# Fitting a nanobody to a glutaredoxin surface

How can a binder cover exposed nonpolar side chains while accommodating the charged groups around them? That is the problem at this site on a glutaredoxin domain-containing protein from Chlorobiales, a surface built largely from loops. Every structure and binding outcome described here is computed rather than measured.

Target sequence: MDRKIVMYSTTWCPDCHRTERILNEQKIAFEKVDIEAEPAAAEIVMKHANGKRVVPTLVWNEQGSEKVLLNPRPAQLLEALGVA

Starting nanobody sequence: EVQLVESGGGLVQPGGSLRLSCAASRFTFSDYWMYWVRQAPGKGLEWVSEIDPGGGSTKYPDSVKGRFTISRDNAKNTLYLQMNSLRPEDTAVYYCAAAEVDDDGQPLYAHAYRGQGTLVTVSS

Modelled complex:
């Protein structure tokens, strides 16, 4: 419900498309942020991904804990979101 | 430095076909995931095809699936896009892109190289 997922992406990224499709199919709300348009967003991704601009990267807080997924496979995504 | 040069663009009528080529040099072409990406006038970049390093796996968005075919010839360091049943909304500059890979061999899209593009205009 109040799981505010941020998906860091680029406009043409195929895996970002796939991840967005899965989130929409599961009716999971998220904010999409283009890291090429927003340098501060790129910095956030690089801090989680050892200096690499990995997309898609999903970040949200769950019970006071920050959760991060770096270009998850579909099964990993569903499991982390409690759907699988 | 990675070099990608696209060619084969031009003016074509709706329903027509074009074949784009991308000559790659100054990197090991066969190690890279390759992409065609397009930019319509006043719009952002949109991927239209993906092919893995070996050429065995391809992907397309729904907007072009069944009409576009990506292929590669690793012996000639060349990427191709066969575009059939062209529509006015396919009008764009088409770019060849090469994605670096992470330790697991997955593409790093934000680290991709891109050529200068070739213009395709679909108009009556």
């Amino acid at each position: 419900m109040d799981r505010k997922i941020v998906m860091y992406s680029t406009t043409w990224c195929p895996d970002c498309h796939r991840t967005e499709r899965i989130l929409n199919e599961q009716k999971i709300a998220f904010e999409k942020v283009d890291i090429e348009a927003e340098p501060a967003a790129a910095e956030i991704v690089m801090k989680h991904a050892n200096g690499k601009r990995v997309v898609p990267t999903l970040v949200w807080n769950e019970q006071g804990s920050e959760k991060v997924l770096l270009n998850p496979r579909p099964a990993q995504l569903l499991e982390a979101l409690g759907v699988a | 430095e990675v070099q990608l040069v696209e060619s084969g663009g031009g003016l074509v009528q709706p329903g027509g076909s074009l074949r784009l080529s991308c000559a790659a040099s100054r990197f090991t072409f066969s190690d890279y995931w390759m992409y065609w990406v397009r930019q319509a006038p006043g719009k952002g970049l949109e991927w239209v095809s993906e092919i893995d390093p070996g050429g065995g796996s391809t992907k397309y968005p729904d907007s072009v699936k069944g009409r576009f075919t990506i292929s590669r010839d690793n012996a000639k360091n060349t990427l191709y896009l066969q575009m059939n049943s062209l529509r006015p909304e396919d009008t764009a500059v088409y770019y060849c892109a090469a994605a670096e890979v992470d330790d697991d061999g997955q593409p790093l899209y934000a680290h991709a190289y891109r050529g200068q593009g070739t213009l395709v205009t679909v108009s009556s």

Each variant is made from the running best, initially the starting nanobody, and compared with it.

## p.Ala112Lys

What happens when lysine replaces this CDR3 alanine? Predicted affinity decreases, so alanine stays. It rests against target Trp12, whereas the variant cannot be placed reliably on the target. A long, charged side chain probably suits this nonpolar contact poorly.

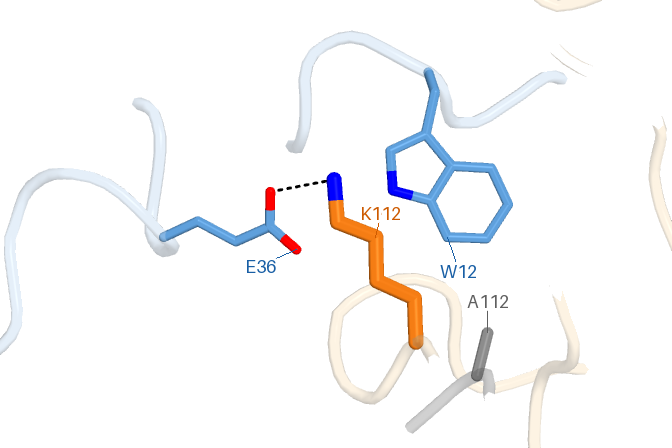
The p.Ala112Lys substitution, with the old side chain gray, the new one orange, and target Trp12 and Glu36 blue. Throughout, dashed lines are the polar contacts of just the one model drawn; the description keeps to bonds found in a majority of the models.

## p.His111Arg

How does arginine fare at the neighboring CDR3 position? It underperforms in silico and is dropped. Binder His111 lies against target Arg53 and hydrogen-bonds to its backbone. Repulsion between the arginines is plausible, though the variant yields no dependable structure to check.

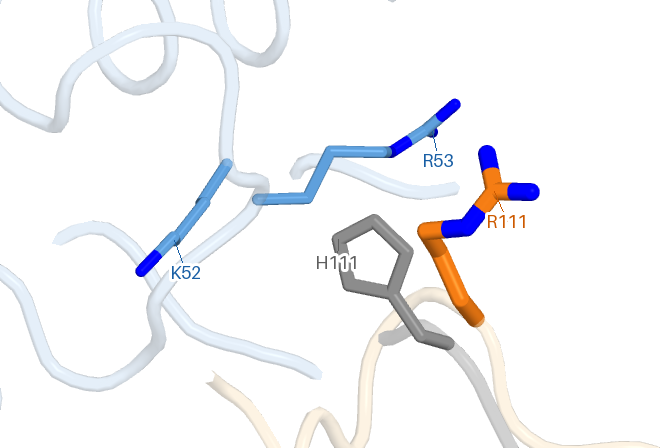
The p.His111Arg substitution beside target Lys52 and Arg53.

## p.Tyr35Ile

What follows from exchanging this CDR1 tyrosine for isoleucine? The modelled interface improves, and the variant becomes the running best. Tyrosine touches target Trp12 and Pro14; isoleucine keeps only Trp12. Target Val55 now meets binder Ala110 instead of binder Tyr109, which also loses its hydrogen bond to target Asp15. The smaller side chain may let the surfaces settle together, but the contacts alone do not explain the gain.

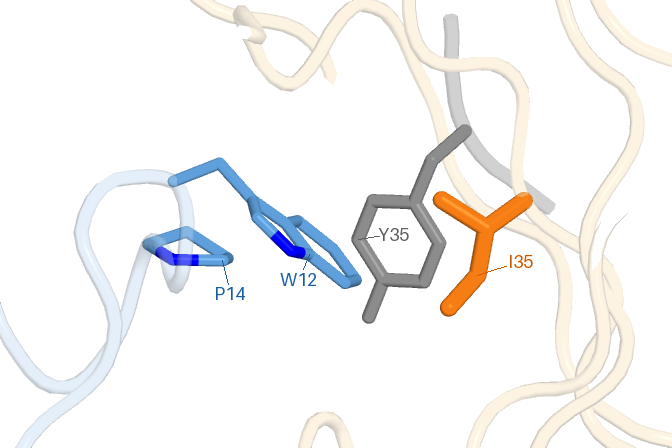
The p.Tyr35Ile substitution with target Trp12 and Pro14.

## p.Gln106Arg

What does arginine do in place of this CDR3 glutamine? Predicted affinity increases, and the substitution is carried forward. Glutamine only grazes target Asp15 and Asn71, while arginine lies against Asn71 and hydrogen-bonds to its backbone. Binder His111 also gains a hydrogen bond to target Arg53. Arginine's reach and hydrogen-bond donors seem to outweigh the nearby positive charge of target Arg18.

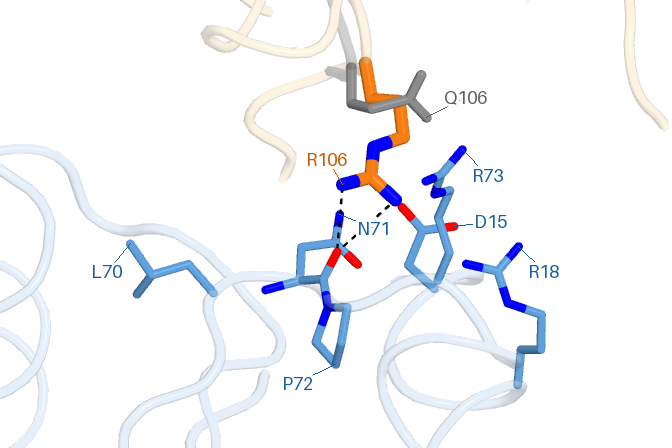
The p.Gln106Arg substitution among target Asp15, Arg18, Asn71 and Arg73.

## p.Tyr109Val

How does valine compare with this CDR3 tyrosine? Predicted affinity is much lower, and tyrosine stays. It spans target Trp12, Cys13, Pro14 and Asp15, while the valine variant has no reliable placement. A short, branched side chain probably cannot cover the same stretch.

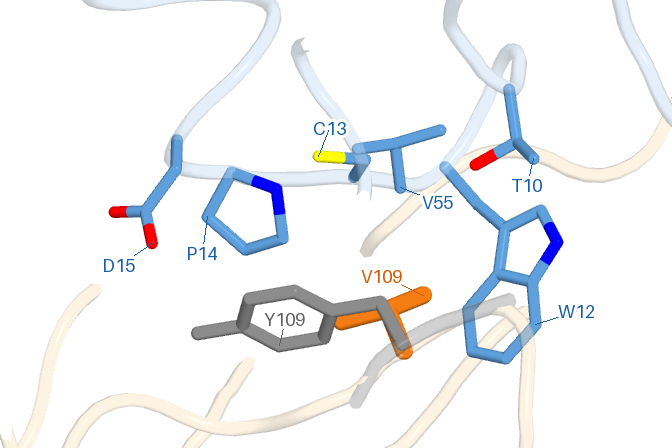
The p.Tyr109Val substitution facing target Trp12, Cys13, Pro14 and Asp15.

## p.Tyr109Gly

And glycine at that position? The predicted effect is strongly negative, leaving the running best unchanged. Glycine removes the ring that covers target Trp12 through Asp15, and no trustworthy complex emerges. Together with valine, this suggests a need for a broad contact surface.

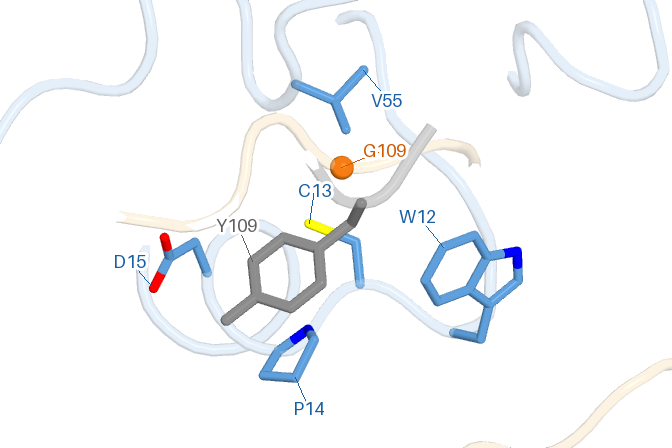
The p.Tyr109Gly substitution with target Trp12 through Asp15 and Val55.

## p.His111Pro

What changes with proline at binder position 111? Predicted affinity is about the same, and histidine is retained. Its hydrogen bonding and packing with target Arg53 give way to proline's contact with target Trp12.

Binder Arg106 trades target Asn71 for a salt bridge with Asp15, and binder Ala110 leaves target Val55. Binder Val101 and Tyr109 gain backbone hydrogen bonds to target Lys52 and Thr10, respectively. Gains and losses appear to cancel.

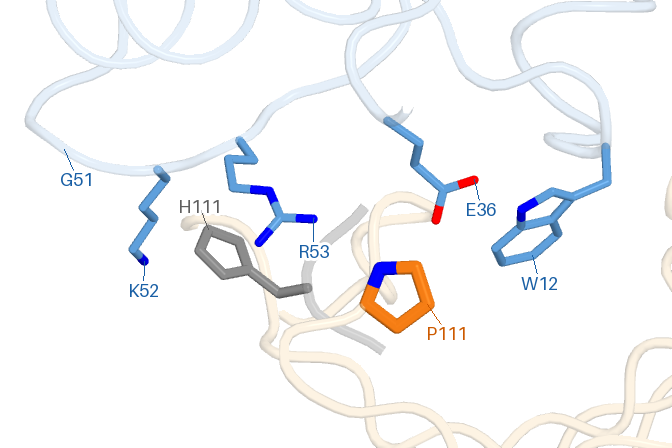
The p.His111Pro substitution near target Trp12, Lys52 and Arg53.

## p.Arg106Tyr

How does tyrosine perform at binder position 106? The modelled interface deteriorates, so arginine remains. Tyrosine leans on target Arg73 but lacks arginine's packing and hydrogen bond with Asn71, and binder Ala112 loses target Trp12. The new contact apparently does not repay those losses.

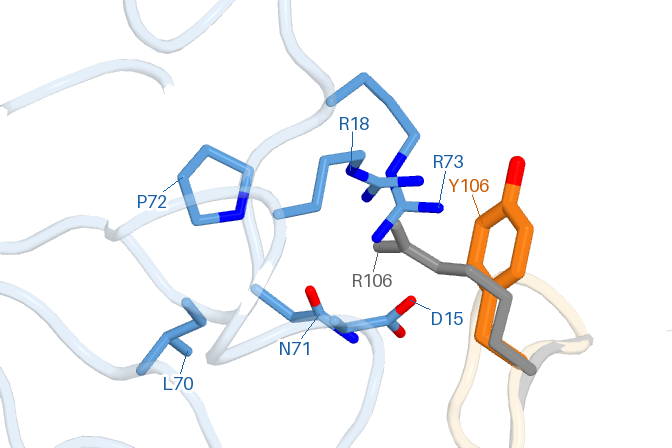
The p.Arg106Tyr substitution with target Arg18, Asn71 and Arg73.

## p.Ala110Trp

What is the effect of tryptophan in place of this CDR3 alanine? Predicted affinity decreases sharply, and the variant is set aside. Alanine nestles against target Arg53 and Val55, its backbone hydrogen-bonded to Arg53. The variant's binding geometry is uncertain, but the bulky ring probably crowds this close approach.

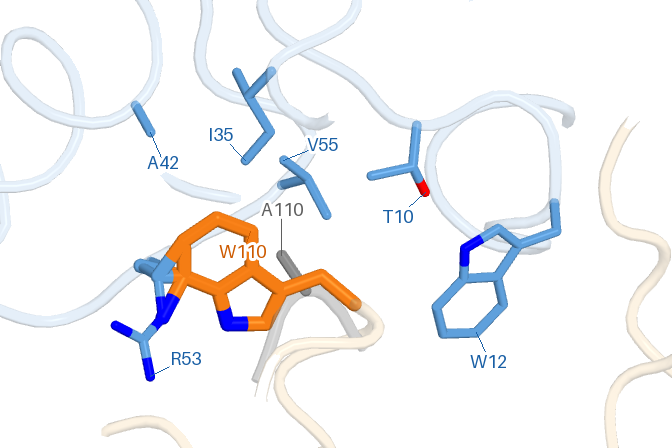
The p.Ala110Trp substitution among target Thr10, Ile35, Arg53 and Val55.

## p.Arg106Thr

Where does threonine at binder position 106 rank? It underperforms the running best in silico. Threonine only brushes target Asn71 and Arg73, and seems too short to reproduce arginine's hydrogen bond to the Asn71 backbone. Despite a new salt bridge between binder Asp102 and target Lys52, the variant is not kept.

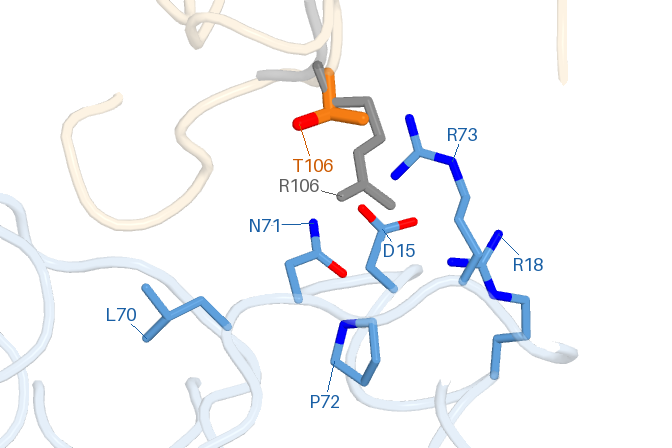
The p.Arg106Thr substitution near target Arg18, Asn71 and Arg73.

## p.Leu108Phe

What if this CDR3 leucine becomes phenylalanine? The predicted effect is negative, and leucine stays. Leucine skims target Lys52 and Val54; phenylalanine sits more fully against Val54, and binder Asp104 gains a salt bridge with target Arg73. However, binder Ile35 and Ala112 both lose target Trp12, which may matter more.

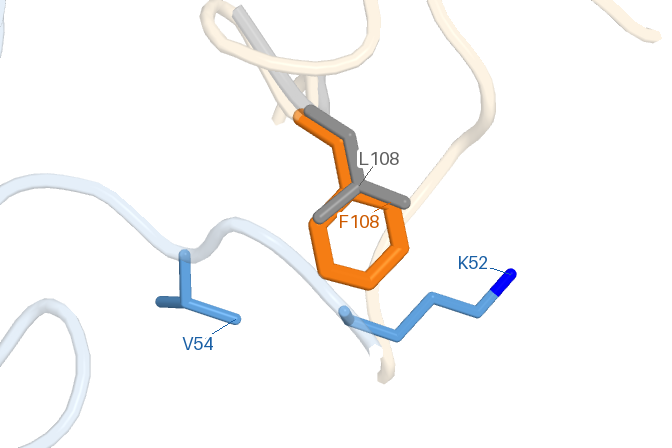
The p.Leu108Phe substitution beside target Lys52 and Val54.

## p.Leu108Asp + p.Ala110Asp

How does the design respond to aspartate at both CDR3 positions? Predicted affinity is far lower, and neither is kept. Binder Leu108 lightly touches target Lys52 and Val54, and binder Ala110 meets target Arg53 and Val55; the variant has no dependable placement. Burying carboxylates near valines could be costly, but this pair cannot show which substitution is responsible.

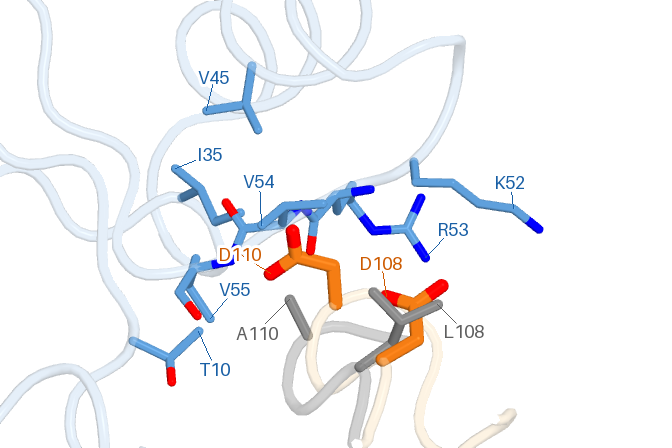
The p.Leu108Asp + p.Ala110Asp variant laid onto the earlier design's pose, with target Lys52, Arg53, Val54 and Val55.

## p.Arg106Glu

What does reversing the charge at binder position 106 do? The modelled interface deteriorates greatly, so arginine stays. Its hold on target Asn71 disappears, and glutamate finds no lasting partner, although binder Arg114 gains a salt bridge with target Glu36. Having target Arg18 and Arg73 nearby is evidently not enough to make an acid suitable.

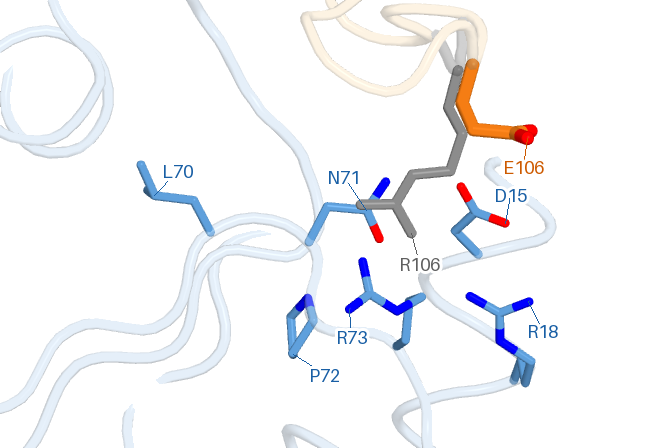
The p.Arg106Glu substitution among target Asp15, Arg18, Asn71 and Arg73.

## p.Leu108Gly + p.His111Leu

How do glycine and leucine fare together in CDR3? The variant underperforms heavily in silico and is discarded. Binder Gly108 replaces light contact with target Lys52 and Val54 by a backbone-to-backbone hydrogen bond with Val55. Binder Leu111 abandons target Arg53, touches Trp12 and hydrogen-bonds through its backbone to Glu36.

Binder Glu100 and Val101 gain polar contacts with target Arg53 and Lys52, respectively, but binder Ala110 loses target Val55 and binder Ala112 loses target Trp12. Lost packing or a floppier loop may outweigh the new bonds; neither substitution is tested alone.

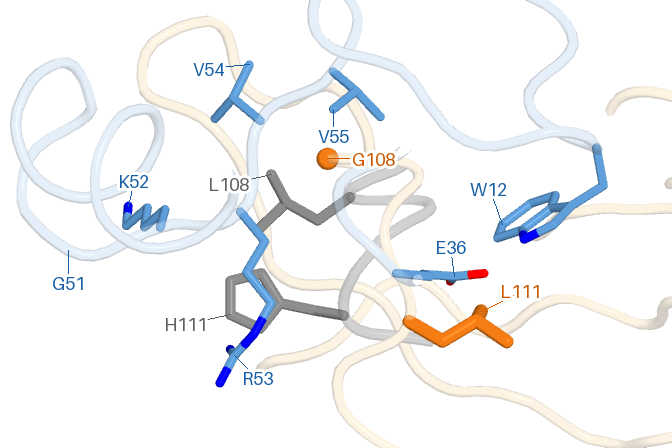
The p.Leu108Gly + p.His111Leu substitutions with target Trp12, Glu36, Arg53 and Val55.

## p.Ala110Leu

What comes of leucine at binder position 110? Predicted affinity is lower, so leucine is not adopted. It preserves alanine's contacts with target Arg53 and Val55 and adds target Thr10, Ile35 and Glu36. Yet the binder's own Ile35 and Ala112 lose target Trp12, and binder His111 loses a hydrogen bond to target Arg53. The extra bulk may wedge neighboring surfaces apart.

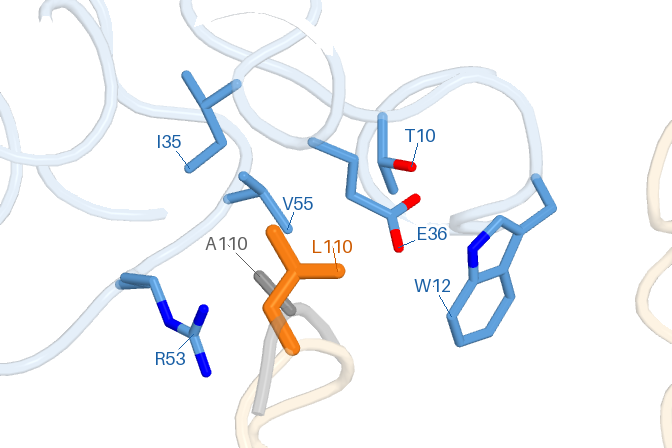
The p.Ala110Leu substitution among target Thr10, Ile35, Glu36, Arg53 and Val55.

## p.Glu100Met + p.Ala110Gly

What results from methionine and glycine at these CDR3 positions? The predicted effect is positive, and both enter the running best. Neither glutamate nor methionine at binder position 100 contacts the target consistently. Glycine gives up alanine's packing and backbone hydrogen bond, only grazing target Thr10, Ile35, Arg53 and Val55.

Meanwhile, binder Arg106 gains packing against target Arg73, and binder Arg114 forms a salt bridge with target Glu36. The loop may settle differently, but neither substitution can be credited alone.

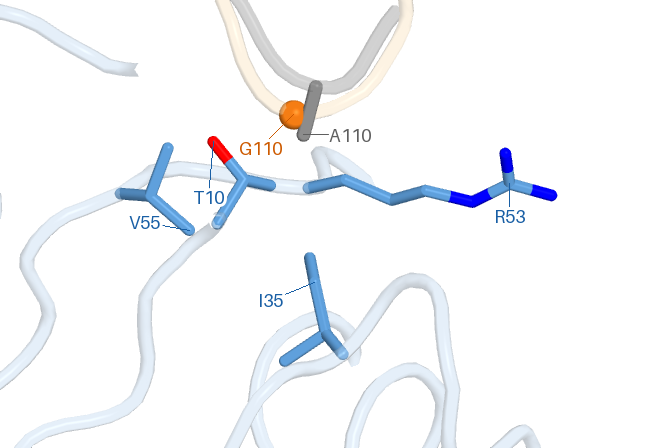
The p.Ala110Gly substitution with target Thr10, Ile35, Arg53 and Val55.

## The overall best design

The best design carries p.Tyr35Ile + p.Glu100Met + p.Gln106Arg + p.Ala110Gly. It far outperforms the start in silico, and its interface is predicted with confidence.

Final sequence: EVQLVESGGGLVQPGGSLRLSCAASRFTFSDYWMIWVRQAPGKGLEWVSEIDPGGGSTKYPDSVKGRFTISRDNAKNTLYLQMNSLRPEDTAVYYCAAAMVDDDGRPLYGHAYRGQGTLVTVSS

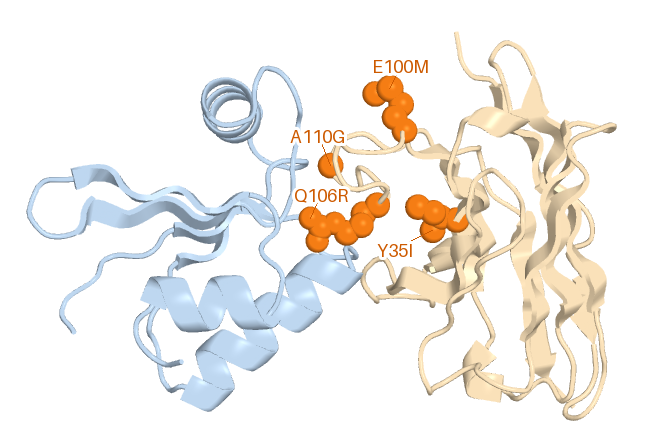
The whole final complex, with the target pale blue, the binder pale orange, and side chains that differ from the start as orange spheres.

## What this target wants from a binder

The predictions favor a nonpolar enclosure for target Trp12, supplied by binder Ile35, Tyr109 and Ala112 together with framework Val37, Leu45 and Trp47. Binder position 109 favors tyrosine's broad ring, while position 106 favors arginine, which reaches the backbone of target Asn71.

Small residues are preferred at binder positions 110 and 112, although Gly110 is tested only alongside Met100. Leucine suits position 108, against target Val54, and position 111 accepts histidine or proline. Salt bridges from binder Asp103 to target Lys52 and from binder Arg114 to target Glu36 complete the modelled interface, though their individual worth is untested.

The predictions disfavor shrinking binder Tyr109, adding bulk at 108 or 110, placing long cationic side chains at 111 or 112, and introducing acids at 106 or at 108 and 110 together. Above all, they favor preserving the packing around target Trp12 over gaining contacts elsewhere at its expense.